# Side-chain replacements in a minibinder against a pectinesterase inhibitor domain

A phenylalanine on a target helix, surrounded by side chains from both helices of the binder, was the most distinctive residue of this site. The target was a pectinesterase inhibitor domain-containing protein from fabids, possibly a single domain of it.

Target sequence: MASKIFYLFLLIVAHSQLHALVSGDDIFIQNTCKNTKYYDLCLSSLKSNPNSSKADTKGLAGIMVGIGKANATSTSSFLSNVLVRAANDTALKTVLKECADKYTYAGDALQGSAQDLANEAYDFANVQVTAASDYPNVCHNLFKSNPGLVYPPELATREDGLKQLCDVALGIIDTLLN

Starting minibinder, 65 residues: DLEDRSRATLRRIERRLYAEFFDPDNPSSSGFDPDNPAYRAFVARVDRLAARMEALIENRRRAAR

The predicted pose of the binder on its target:
Amino acid sequence: MASKIFYLFLLIVAHSQLHALVSGDDIFIQNTCKNTKYYDLCLSSLKSNPNSSKADTKGLAGIMVGIGKANATSTSSFLSNVLVRAANDTALKTVLKECADKYTYAGDALQGSAQDLANEAYDFANVQVTAASDYPNVCHNLFKSNPGLVYPPELATREDGLKQLCDVALGIIDTLLN
Amino acid sequence: DLEDRSRATLRRIERRLYAEFFDPDNPSSSGFDPDNPAYRAFVARVDRLAARMEALIENRRRAAR
Repeated sequence: MASKIFYLFLLIVAHSQLHALVSGDDIFIQNTCKNTKYYDLCLSSLKSNPNSSKADTKGLAGIMVGIGKANATSTSSFLSNVLVRAANDTALKTVLKECADKYTYAGDALQGSAQDLANEAYDFANVQVTAASDYPNVCHNLFKSNPGLVYPPELATREDGLKQLCDVALGIIDTLLN
Repeated sequence: DLEDRSRATLRRIERRLYAEFFDPDNPSSSGFDPDNPAYRAFVARVDRLAARMEALIENRRRAAR
């Protein structure tokens, strides 16, 4: 009979712990994203993946790297399947095909980083994401070397997007290197 | 700057190499053995990553000039 009071107490404690756990997960993601250059991008990206609520810091880094890889692969496909096919100029087609290769290399580096995170090789993961962030610059520099070619605005947007995703991933990985 | 970040991370990798394979005072160290497959794999990975980063740094330098 003291049991009815104990049952009410246990329900309140269990409910409070469930609320604290859910709030703790949101607070944990928020605190993780405070270590990144792009807090709002970090938060929206992680919240878009349902596995983030169960992830530790390594898991959150892996989710961000996976988003970055998908973005790099999508940009490589956009270059090959949209921009190259629409281009009439042979020099432009050549540069766009080379850019598609650079975004493939960025995706490969992000895949390698995901494997490094799984092995807890955070220093290697950092180098791979750093490389992935710089491959868009290699593409942009090809246009600078060809002054008659105009850098497509849609590609400039995708360049910024991938660099920002990589910077978010680096912010998370850097906390693991401590 | 790409060059500075790369150097800092490579220094961390060098410290981990020493701790894992060369530091007799680290209980986790395997000790130096040039035929250790883990040591060979680690060095091969460092060489590939360093080459990739050097190529990217060179691209940045050419573009800045």

That phenylalanine, F124, shared a mostly helical surface with nonpolar V127 and A131 and acidic D116, D123 and D134. All structures and binding outcomes here were computed, and none was measured. Each step made one replacement in the running best and was compared with it.

## R to K at position 16

R16, on the binder's first helix, formed a salt bridge with target D123. With lysine, predicted affinity was far lower. K16 only grazed target E120 and A121, while binder R12 picked up a bridge to D123. Positive charge alone was apparently insufficient without arginine's reach and geometry.

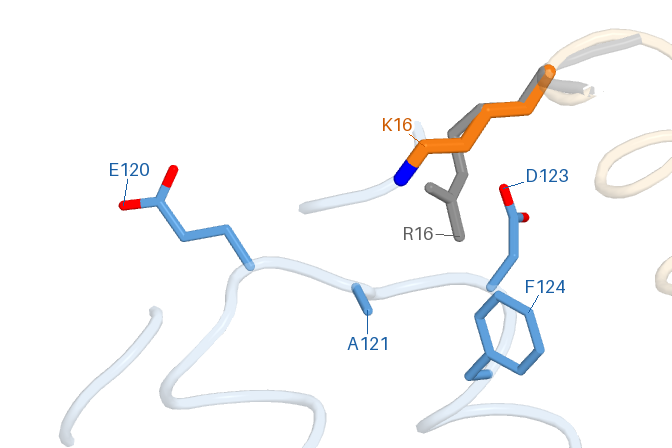
R to K at position 16 beside target E120, A121, D123 and F124, with the old side chain gray, the new one orange and target residues blue. Dashes in these pictures mark polar contacts in a single prediction; the text follows the consensus of the predictions, so the two can differ.

## F to I at position 42

Binder F42, on the second helix, rested against target F124. Isoleucine was expected to reduce affinity greatly. The variant could not be placed reliably, so it was only an inference that a smaller, branched side chain failed to reproduce the aromatic contact.

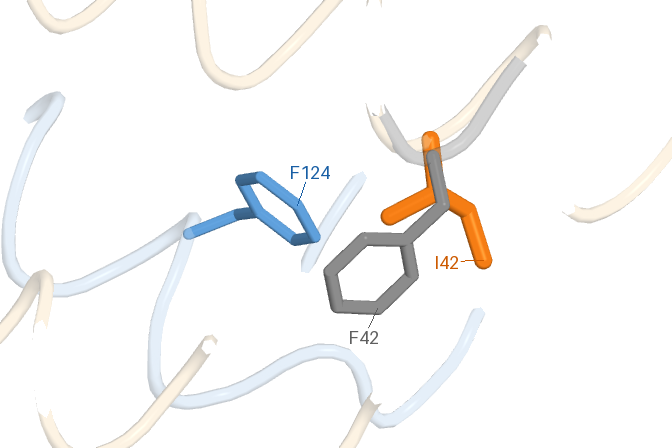
F to I at position 42, with target F124.

## R to I at position 52

On the second helix, R52 hydrogen-bonded to target Q128 and Y135 and lay against A131 and Y135. Predicted affinity was higher with isoleucine, and I52 was carried forward. It merely brushed A131 and Y135, so the contacts did not explain the gain. Perhaps confining a flexible, charged arginine had cost more than its hydrogen bonds returned.

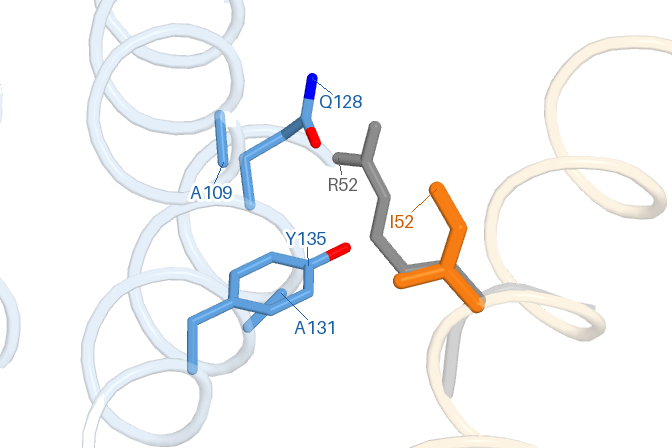
R to I at position 52, with target Q128, A131 and Y135.

## N to Q at position 59

N59, late in the second helix, touched target V138 and hydrogen-bonded to N141. Glutamine left predicted affinity about the same, so N59 stayed. Q59 kept the V138 contact without the hydrogen bond, suggesting that this bond contributed little.

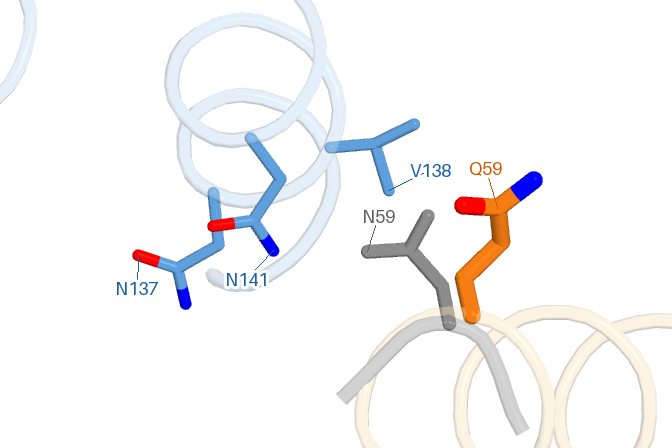
N to Q at position 59, with target N137, V138 and N141.

## L to M at position 56

L56, on the second helix, sat against target A131, D134 and Y135. Predicted affinity fell sharply with methionine. No dependable bound arrangement emerged, but leucine's compact, branched shape may have fitted better than a longer, flexible chain.

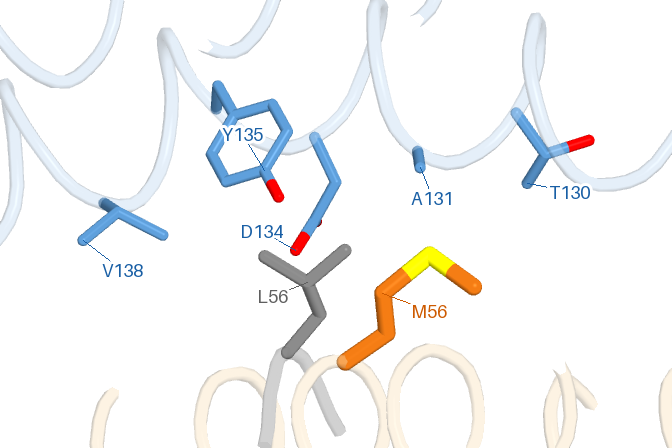
L to M at position 56, with target A131, D134 and Y135.

## N to R at position 59

Arginine was tried in place of binder N59, which contacted target V138 and N141. This replacement was expected to reduce affinity by a large margin, and its binding mode was uncertain. Since glutamine had shed the hydrogen bond at little cost, arginine's bulk or charge was the likelier problem.

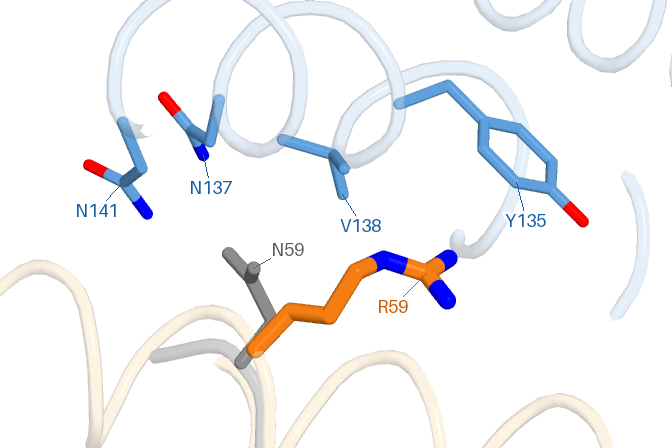
N to R at position 59, overlaid on the earlier design's pose, with target Y135, N137, V138 and N141.

## R to K at position 45

R45, on the second helix, made a salt bridge with target D116 and leaned on F124. Lysine was expected to enhance affinity, and K45 joined I52 in the running best. Both interactions persisted, leaving no clear explanation in the contacts. The slimmer lysine may have fitted more comfortably beside the ring.

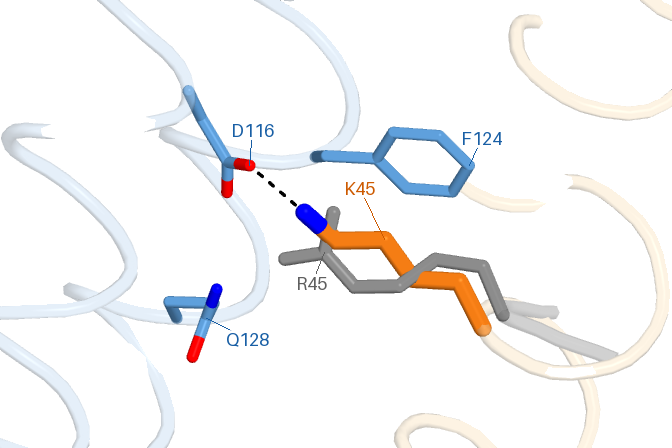
R to K at position 45, with target D116, F124 and Q128.

## A to R at position 19

A19, on the first helix, had no consistent contact with the target. Predicted affinity was essentially unchanged with arginine, and alanine was retained. R19 found no lasting partner either, probably because the position lay outside the interface.

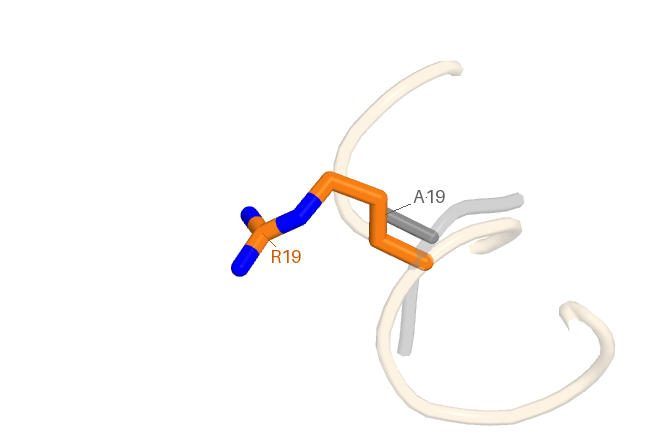
A to R at position 19, with no target residue near enough to draw.

## R to Q at position 12

In the running best, first-helix R12 lay against target L177 and hydrogen-bonded to its backbone and to N178. Glutamine made little difference to predicted affinity and was not kept. Q12 still touched L177 but lacked those bonds, so neither they nor the positive charge seemed essential.

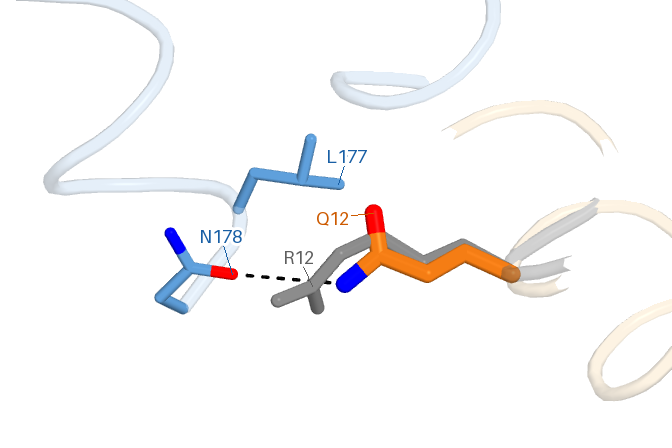
R to Q at position 12, with target L177 and N178.

## L to F at position 56

Phenylalanine replaced the binder leucine nestled against target A131, D134 and Y135. Predicted affinity was much lower. F56 kept those neighbours and reached target V138, but binder N59 lost its packing against V138, as did binder A63 against target N141. The larger ring may have wedged the end of the helix away.

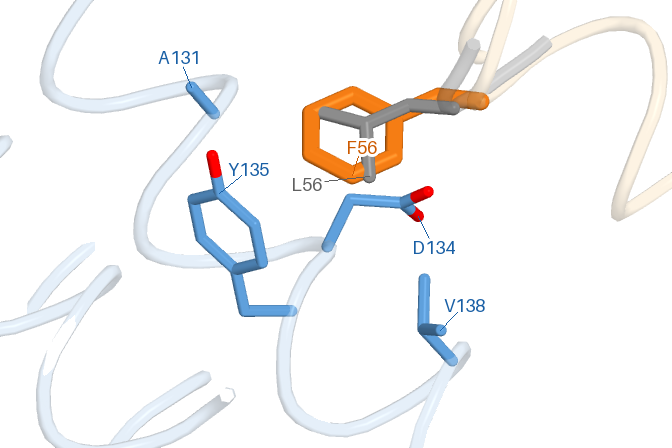
L to F at position 56, with target A131, D134, Y135 and V138.

## L to R at position 56

The same leucine, beside target A131, D134 and Y135, was changed to arginine. A large drop in predicted affinity followed, with no trustworthy placement of the binder. Although D134 offered an opposite charge, a long, charged side chain probably suited this space poorly.

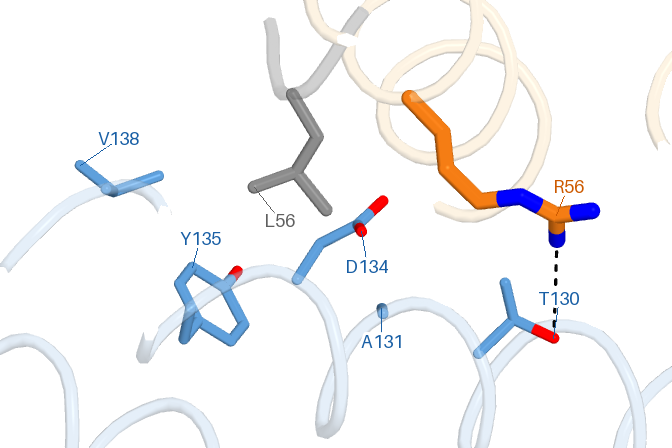
L to R at position 56, with target A131, D134 and Y135.

## L to M at position 56, with K45 present

Methionine again replaced binder L56 at its contact with target A131, D134 and Y135, this time in the design carrying K45. It was expected to reduce affinity greatly. M56 met T130, A131 and D134 but not Y135. Binder T9 also lost packing against target N126 and V127, and binder M53 against target A131. The altered shape seemed to disturb the seating of both helices.

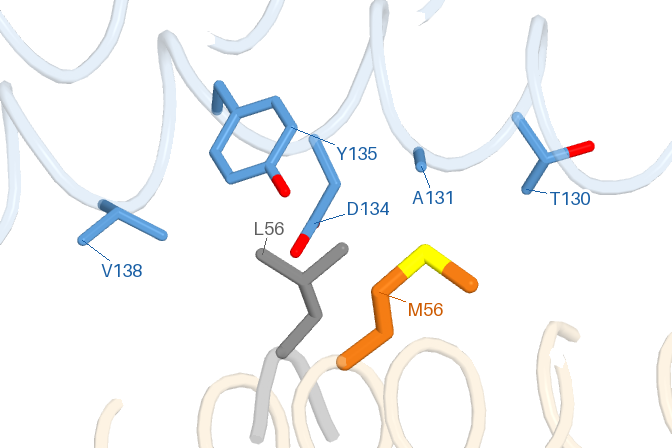
L to M at position 56, with target T130, A131, D134 and Y135.

## R to D at position 12

Aspartate took the place of binder R12, which contacted target L177 and N178. Predicted affinity was far lower, and the bound geometry remained unresolved. Because neutral glutamine had been tolerated, the likely trouble was the added negative charge near target D123, or a side chain too short to reach L177.

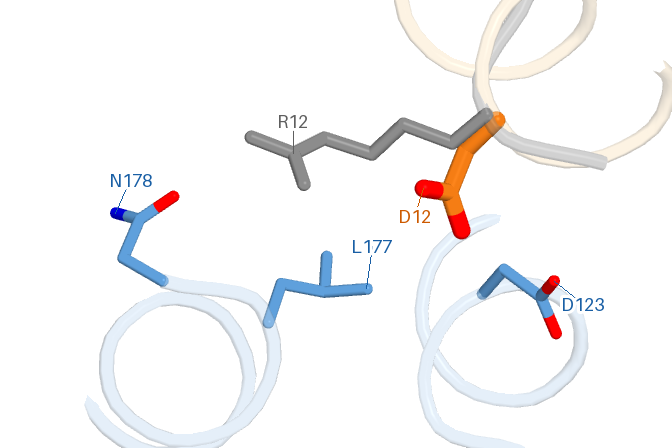
R to D at position 12, overlaid on the earlier design's pose, with target D123, L177 and N178.

## I to V at position 13

I13, on the first helix, pressed against target D123 and F124. Shortening it to valine was expected to reduce affinity steeply. V13 touched the same residues, so the contacts did not account for the loss, though one carbon fewer could have loosened the packing.

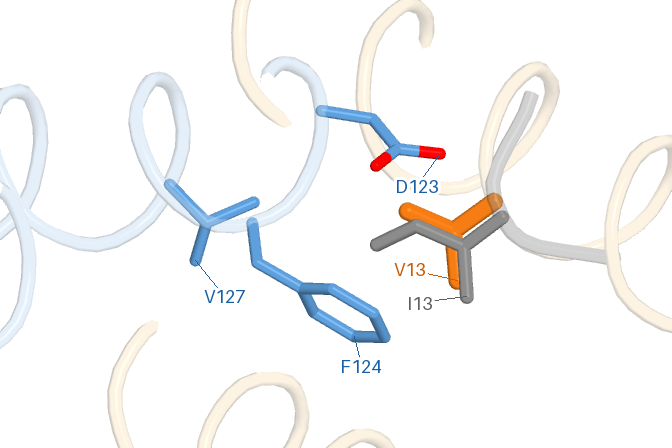
I to V at position 13, with target D123, F124 and V127.

## V to Y at position 46

V46, on the second helix, was another neighbour of target F124. Tyrosine gave higher predicted affinity, and Y46 entered the running best alongside K45 and I52. It made only glancing contact with F124, which left the gain unexplained. Better packing within the binder was one possibility.

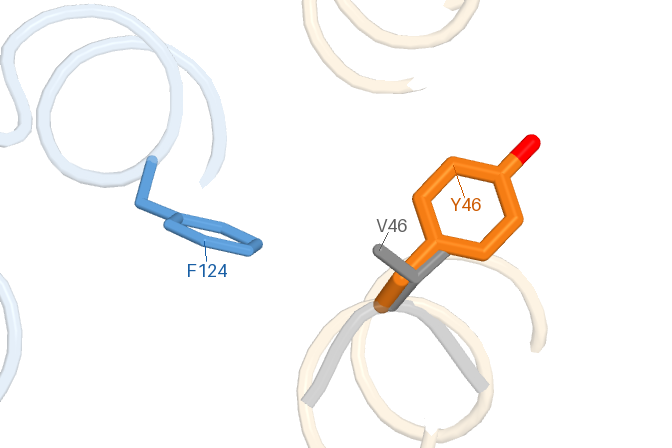
V to Y at position 46, with target F124.

## A to R at position 19, with Y46 present

Binder A19, still without a regular target partner, was changed to arginine in the design carrying Y46. Predicted affinity held about level, and alanine stayed. R19 again formed no persistent contact, as would be expected away from the site.

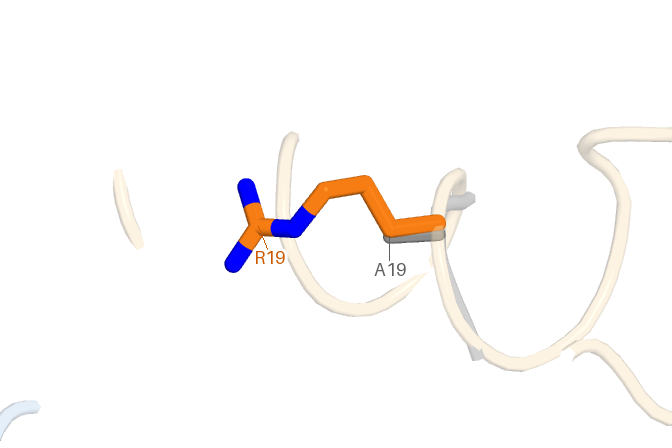
A to R at position 19, with no target residue within drawing range.

## The best design

The overall best combined R to K at position 45, V to Y at position 46 and R to I at position 52. Its predicted affinity was far higher than the starting design's, and its interface was modelled with confidence.

Final sequence: DLEDRSRATLRRIERRLYAEFFDPDNPSSSGFDPDNPAYRAFVAKYDRLAAIMEALIENRRRAAR

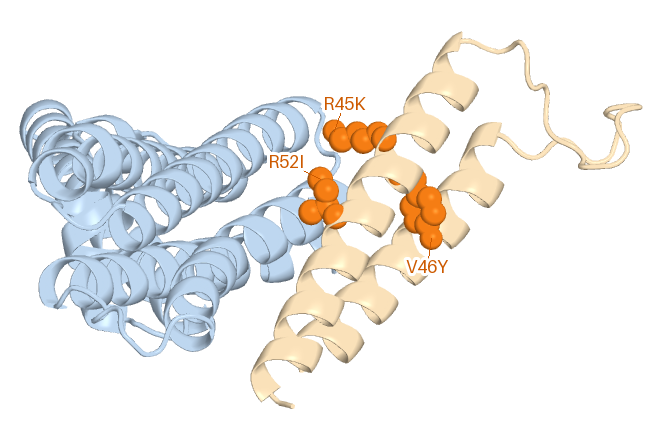
The whole final complex, with the target pale blue, the binder pale orange and the side chains that differ from the start as orange spheres.

## What this target wanted from a binder

The predictions favored close nonpolar packing around target F124, with isoleucine at binder position 13 and phenylalanine at 42, flanked by positive charges: arginine at 16 for target D123 and lysine at 45 for target D116. At binder position 56, against target A131, D134 and Y135, they preferred leucine to every alternative tried. They also favored binder Y46 and I52, although neither made much direct contact.

Binder L2, T9, L49, M53, R60 and A63 also lined the modelled interface, with R60 bridging to target D134, but none was varied. Binder positions 12 and 59 tolerated glutamine, and 19 accepted arginine.

On the binder, the predictions argued against smaller side chains at 13 and 42, lysine at 16, aspartate at 12, arginine at 59, and longer, bulkier or charged replacements for leucine at 56.